Mutating a minibinder against a small GTPase from Hexamita inflata

The target is a small GTPase from Hexamita inflata, with the sequence: MPVQLQNQLNIVILGDQQPASYVAKKLWQYSNYVGSFESVSQQYIKVKLNGEKYQLNFKKCCNSMLLQCYSNSDVVVLCYSTTEEQYQKKLINNWYSDIYYQMEGIPIVLVGVNQEQQCMDLKVQNKLQKEIYAQFFVPFLYELDNTYLMMENIVECTLKKRKCRNSRFGFTKLQ

The starting binder is: QEYEDRTPLTKVMNRVYSIDEEEYERLKKEFKKKYPNGSKDEMADFLAEYSRKEVGNPPLSKEDRELLRLNIKLSFGLN

This is the structural model for those sequences.
């Protein structure tokens, strides 16, 4: 039996207020709901991958002490600003540490935001991605909107996690 | 609005973003050997084709090829 056309994925967007809000706003642009992300109790968008439609349900959390409230999430979208001082230390010591202890084993899509410059040192970000075992890295630059890349990586992350949890290996090969 | 699938472009871009310092230095040497006076635009095209080959040569539309080129130029400072 194939995966449902309206497969639902639960995502938590994590990070300091500014980068997390930026990423949430980018996702919200694909919503059919009129109004701000902050004004609704249900946030979702629909995405199509390889002929299958998915609904991405997402919440934003800017306080790492509250991560236990999101333990049923399929994937973390961890957002940071590359122009902030000590962003690497804060990401590893604050955010990743709390994810590790509160949401063990959850896949991470790492999202780096740089709204002030048009380029980013990918070697630094690649090293950071490896240090926190993030499945994907997605940059957002001043003139570069990678929302579609981020959404596709979110879906891919979730599908890989669900295939590992399913005892029906034949099903994954038929997709 | 529903999001349309761009899986081929995403695969190539993910490969681009996984190029680490050691791999990039190797690719720079290969590019200089083939094109001793190659431009930044030609380097960006070289990286694009390398990355596409690495993920199985998926076909990309003209629009997606331009997005890939832009991503590479901005990501590696080749603009």

All structures and effects on binding described here are computed, and none has been checked by experiment.

Q: What do D5->N, M13->Q and F76->H do to the starting binder?

A: The predicted effect is strongly negative. Originally, the binder's loop residue D5 hydrogen-bonds to the backbone of target N50, helix 1 residue M13 rests on target L149, and helix 4 residue F76 rests on target L122. Making both greasy side chains more polar may weaken those contacts, but the mutant has no reliable modeled pose, and no single mutation can be blamed. The starting design stays.

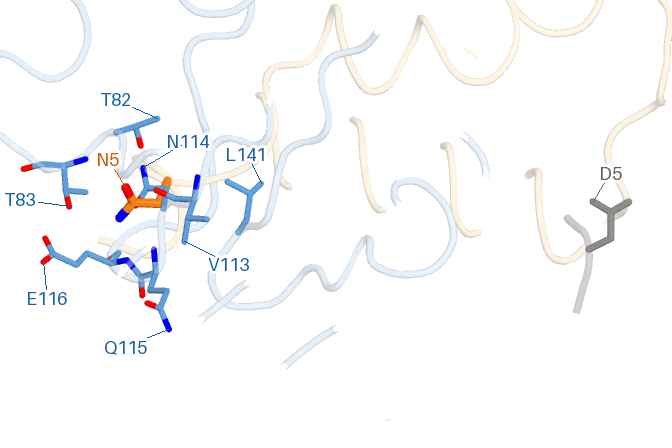
D5->N overlaid on the earlier pose near target T82, N114 and L141, with the old side chain gray, the new one orange and target residues blue. The close-ups each come from a single predicted structure, whose polar contacts are dashed; the discussion ignores those that don't recur across predictions.

Q: How does the binder fare with Y17->V and E21->Q?

A: It becomes a far poorer predicted binder. Y17, in helix 1, lies against target L122, P139 and L149 and hydrogen-bonds to N146, while E21, in helix 2, touches target K123. Valine may be too short for that hydrophobic patch, and glutamine removes a negative charge beside a lysine. With no dependable pose these remain guesses, and both mutations are dropped.

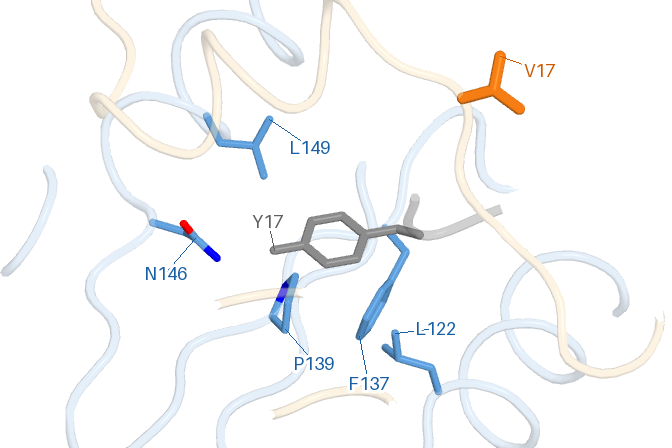
Y17->V overlaid on the earlier pose, with target L122, P139, N146 and L149.

Q: What follows from D5->R, R6->N and S18->Q?

A: The predicted effect is negative, so the starting design stays. Binder D5 sits near the like-charged target E152, R6 leans on target Y148, and helix 1 residue S18 only grazes target N126. Arginine might seem a good partner for E152, but the mutant cannot be placed with confidence, so any benefit is impossible to judge.

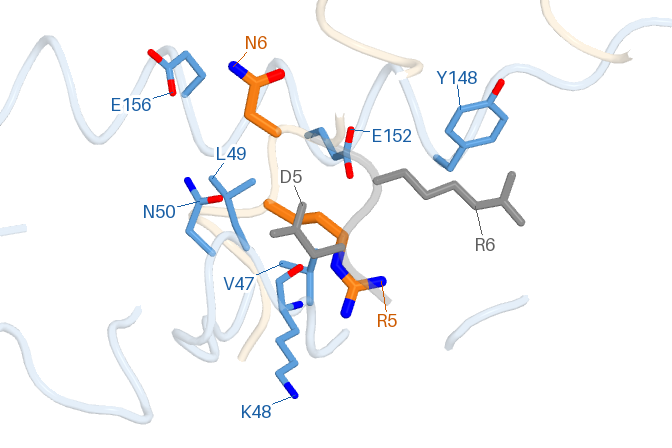
D5->R and R6->N overlaid on the earlier pose, with target N50, Y148 and E152.

Q: What is the effect of R6->M, N14->Y and Y17->H?

A: This mutant is a much poorer predicted binder and is set aside. Besides altering the binder residues that meet target Y148 and P139, it replaces N14, which lies against target F136 and hydrogen-bonds to N153 from helix 1. Tyrosine may be too bulky for that spot, though the uncertain pose leaves the cause open.

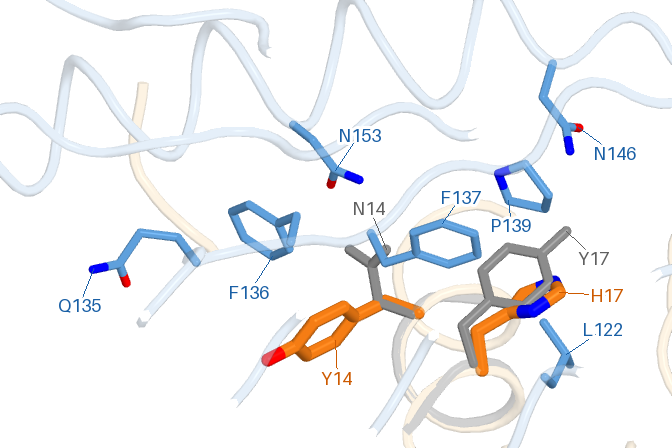
Y17->H and N14->Y overlaid on the earlier pose, with target F136, P139 and N153.

Q: What does D5->A do on its own?

A: The predicted effect is positive. Aspartate hydrogen-bonded to target N50 but put a negative charge near E152. Alanine nestles against target L49 and E152 and makes a backbone hydrogen bond with K48. Farther away, binder L67 and L70 gain contact with target Y148 and L144. Relief of repulsion probably helps, and small size may too, since asparagine and arginine also removed the acid yet appeared in unsuccessful combinations. This becomes the best design so far.

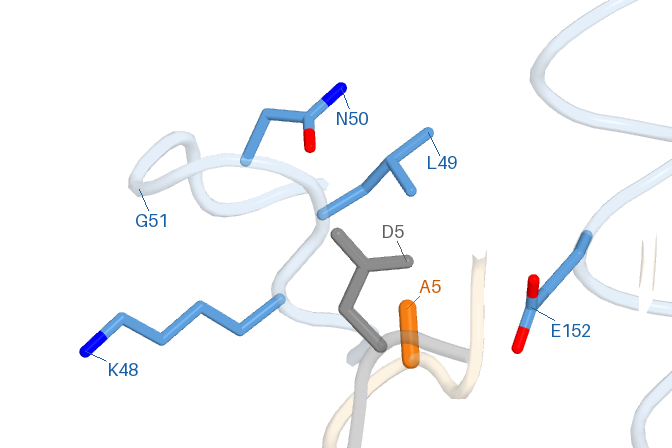
D5->A with target K48, L49, N50 and E152.

Q: What happens when T10->V, L67->Y and L74->Y are added?

A: Predicted binding is about unchanged. In helix 1, V10 still touches target L149 and E152 but lacks threonine's hydrogen bond to E152. In helix 4, Y67 trades contact with target Y148 for hydrogen bonds to N146 and the backbone of D145, while Y74 covers target Q118, L141 and L144 as leucine did. Gains and losses may cancel, and the mutations are not kept.

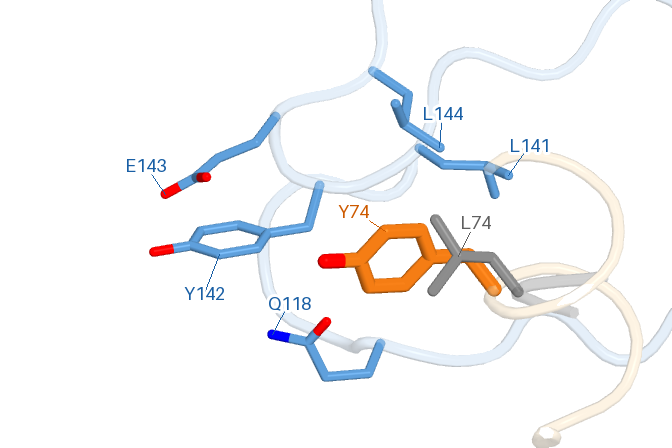
L74->Y with target Q118, L141 and L144.

Q: How do R6->L and T7->S change the best design so far?

A: They give a better predicted binder, and both are carried forward. R6 lay on target Y148, whereas L6 lies along E152 and E156 on the same target helix. S7 keeps threonine's backbone hydrogen bond to E152 and adds one from its side chain. The pose shifts as well: binder E2 swaps a salt bridge with target K53 for one with K163, and A5 reaches target V155. The binder's N-terminal loop seems to fit better along this helix, but the credit cannot be divided.

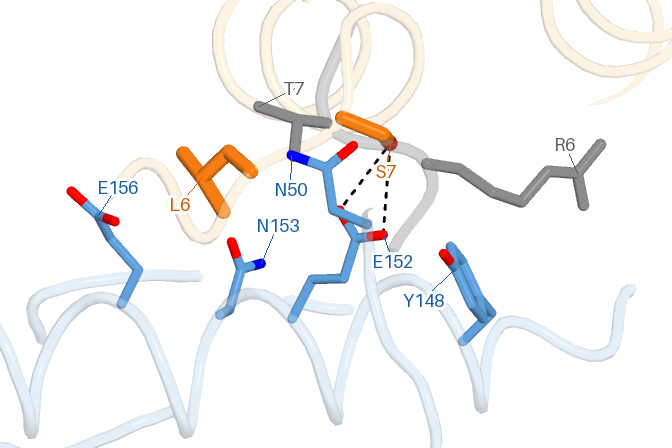
R6->L and T7->S, with the old binder overlaid on the new pose beside target Y148, E152 and E156.

Q: What comes of Y17->L, N71->M and L74->Y?

A: The predicted effect is roughly neutral. L17 retains contact with target L122 and P139 but gives up L149 and the hydrogen bonds to N126 and N146. In helix 4, M71 stays against target L144 without asparagine's hydrogen bond to N146, and Y74 adds target Q118 to its contact with E143. The lost hydrogen bonds may be dispensable or offset by other changes. The best design so far stays.

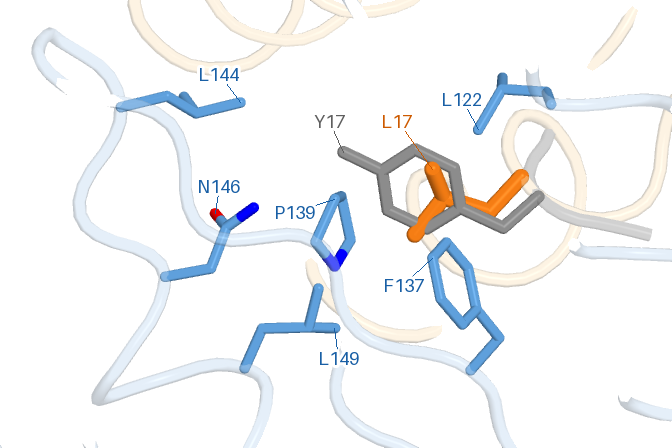
Y17->L with target L122, P139, N146 and L149.

Q: What does the single mutation L74->D do?

A: Its predicted effect is strongly negative, and leucine is retained. L74 rested against target E143, whereas D74 touches L141, and binder Y17 loses contact with target L149. A charged carboxylate probably suits neither the greasy L141 nor the acidic E143 nearby. Tyrosine was tolerated here in combinations, which suggests that charge matters more than extra bulk.

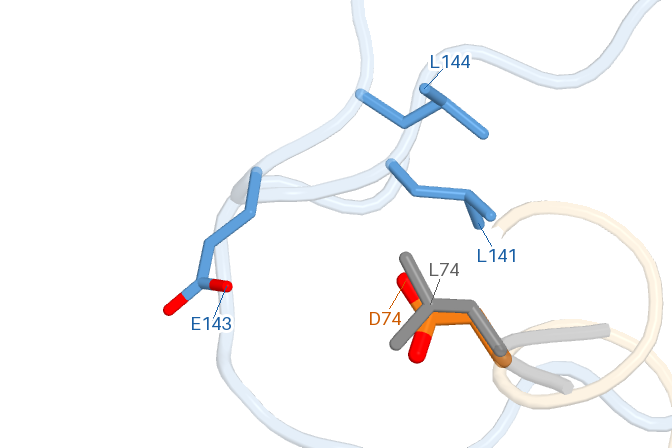
L74->D with target L141, E143 and L144.

Q: How does the pair N71->M and S75->M fare?

A: The result is a far poorer predicted binder, which is discarded. Binder N71 touches target L144 and hydrogen-bonds to N146, and S75, a turn farther along helix 4, touches target L122. No trustworthy pose emerges for the mutant. The long methionines might crowd binder Y17, which uses the same patch, but no modeled contact confirms this.

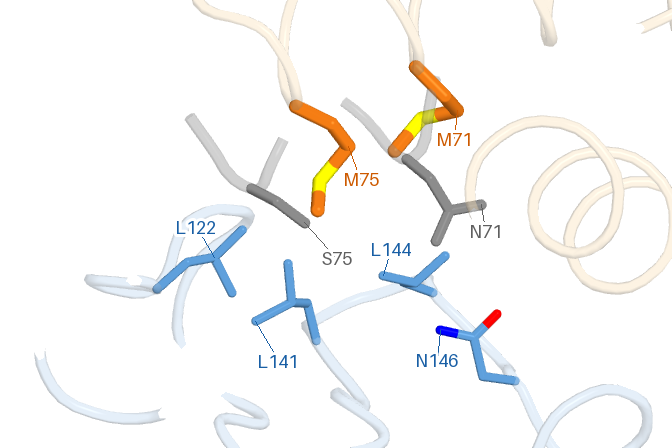
S75->M and N71->M with target L122, L141, L144 and N146.

Q: What do E4->D, L74->H and F76->L bring?

A: Their predicted effect is negative, and none is kept. D4 preserves the binder loop's backbone hydrogen bond to target N50 but sits close to the like-charged E156. H74 only brushes target L141, E143 and their neighbors, where leucine had steady contact with E143. L76 meets target L122 just as phenylalanine did. Repulsion and looser packing are plausible causes, despite a new backbone hydrogen bond from binder A5 to target E156.

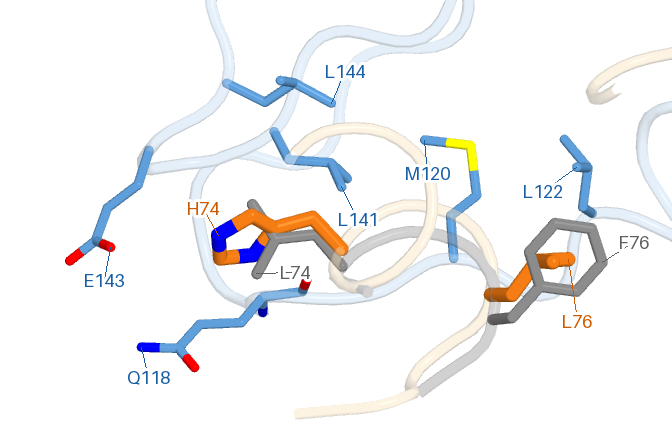
L74->H and F76->L with target L122, L141 and E143.

Q: What is the result of Y3->Q and L6->N?

A: Together they make a much poorer predicted binder, so both are dropped. Binder Y3 hardly touched target Q6, while Q3 rests on target E52. N6 keeps leucine's contacts with target E152 and E156 and adds a hydrogen bond to N153. These contacts do not explain the decline, and they show that an added hydrogen bond is no guarantee of improvement.

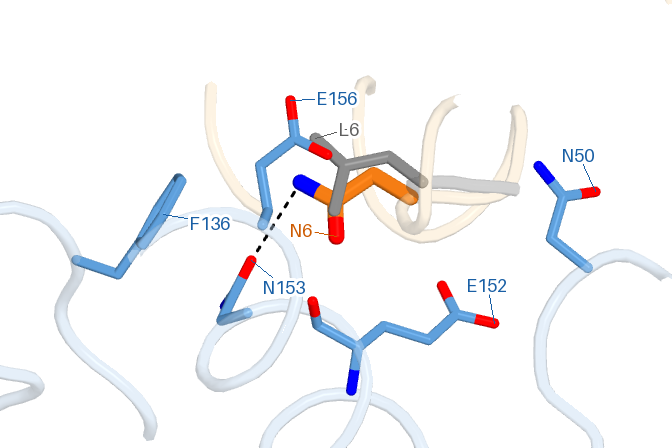
L6->N with target E152, N153 and E156.

Q: How does the design respond to E4->M, S18->T and F76->I?

A: The predicted effect is negative. M4 and T18 lose the backbone hydrogen bonds that E4 and S18 made to target N50 and N126, and they only skim the surface. I76 still meets target L122. Binder A5 picks up a bond to N50 but leaves target V155 and E156, and Y17 leaves target L149. The loop and helix 1 appear less well seated, and the best design so far stays.

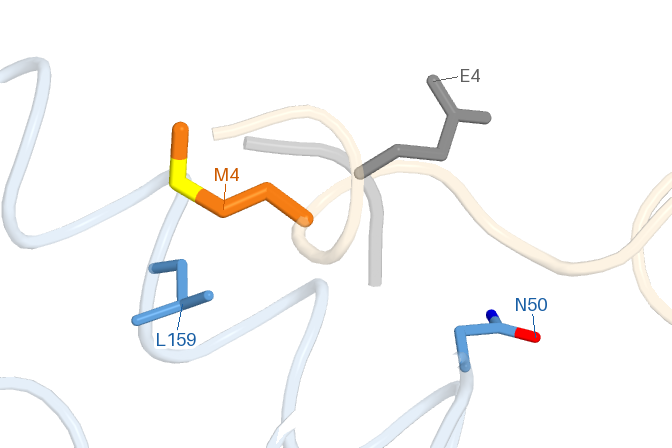
E4->M with target N50 and L159.

Q: What happens with L6->Y, N14->L and L74->F?

A: This is a far poorer predicted binder, with no reliable pose, and it is not kept. Aromatic rings replace the leucines facing target E152, E156 and E143, and L14 cannot make asparagine's hydrogen bond to target N153. Both mutants that replace N14 fare badly, hinting that this residue matters, although each carries other mutations.

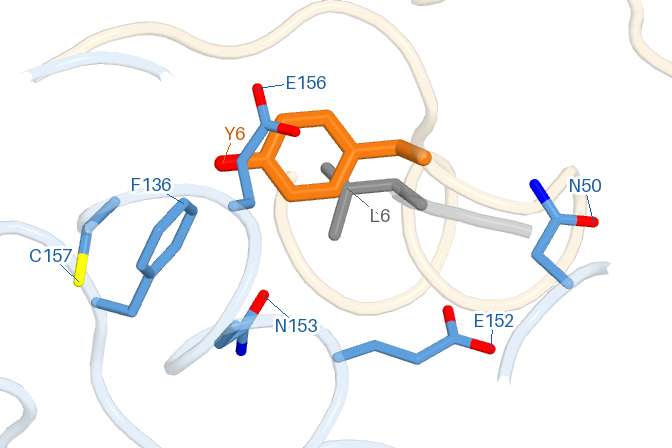
L6->Y overlaid on the earlier pose, with target E152, N153 and E156.

Q: What do M13->Q, Y17->L and S75->M do together?

A: The predicted effect is positive, and all three are carried forward. Q13 keeps methionine's contact with target L149 and gains a hydrogen bond to N146. L17 keeps P139 and the backbone bond to N126, but withdraws from L122, L149 and N146. M75 extends beyond serine's contact with target L122 to cover M120 and P139. Q13 and M75 thus seem to take over tyrosine's polar and hydrophobic roles. Each appeared earlier in an unsuccessful mutant that retained Y17, so their value may depend on the room leucine leaves.

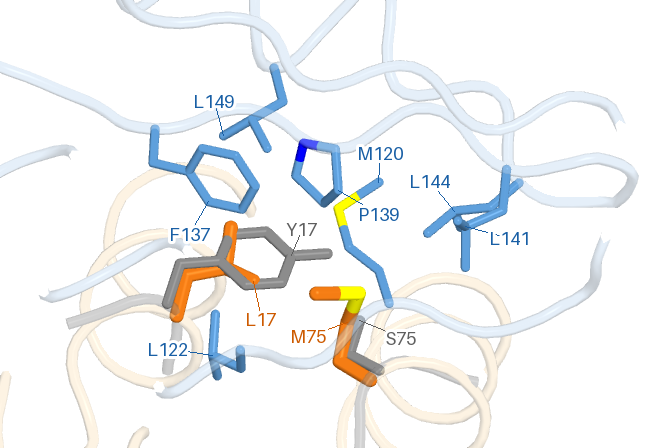
Y17->L and S75->M with target M120, L122, P139 and L149.

Q: What follows from adding K34->E, S51->T and N71->M?

A: The mutant is a better predicted binder, and its mutations are kept. Binder positions 34 and 51, in helices 2 and 3, have no lasting target contact before or after. M71 stays against target L144 and gives up the hydrogen bond to N146, which binder Q13 still serves. L17 gains target F137 but loses its bond to N126, and binder L70 leaves L144. M71 and M75 now coexist, perhaps thanks to L17 and Q13. The contacts do not clearly explain the gain, and the distant mutations may contribute.

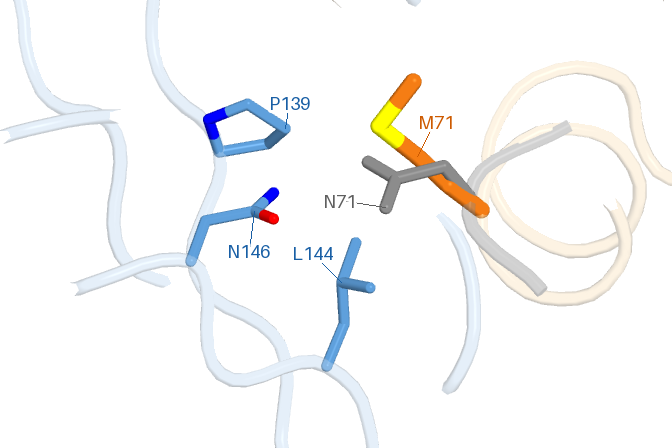
N71->M with target P139, L144 and N146.

That design is the best overall and a far better predicted binder than the start, with a confidently modeled interface. Its sequence is: QEYEALSPLTKVQNRVLSIDEEEYERLKKEFKKEYPNGSKDEMADFLAEYTRKEVGNPPLSKEDRELLRLMIKLMFGLN

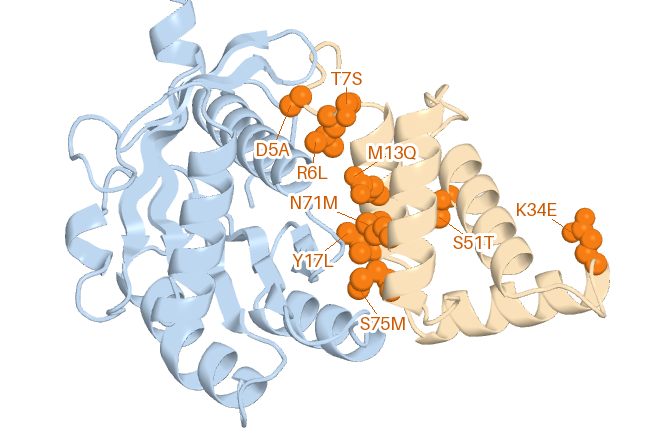
The final complex, with the target pale blue, the binder pale orange and side chains that differ from the start as orange spheres.

For this target, the predictions favor hydrophobic cover over M120, L122, F137, P139, L141 and L144, supplied by binder L17, M71, L74, M75 and F76. Methionines at 71 and 75 are favored alongside L17 and Q13. Along the target helix bearing E152 and E156, they favor a small, uncharged residue at binder position 5, leucine at 6 and hydrogen-bonding hydroxyls at 3, 7 and 10. Amides at binder positions 13 and 14 pair with target N146 and N153, while the acids D20 and E21 face target K130 and K123.

The clearest things to avoid are aspartate at binder position 74, near target L141 and E143, and aspartate at 5, near target E152. Evidence from combined mutations also argues, less firmly, against replacing N14, putting valine or histidine at 17, or installing both helix 4 methionines while Y17 remains.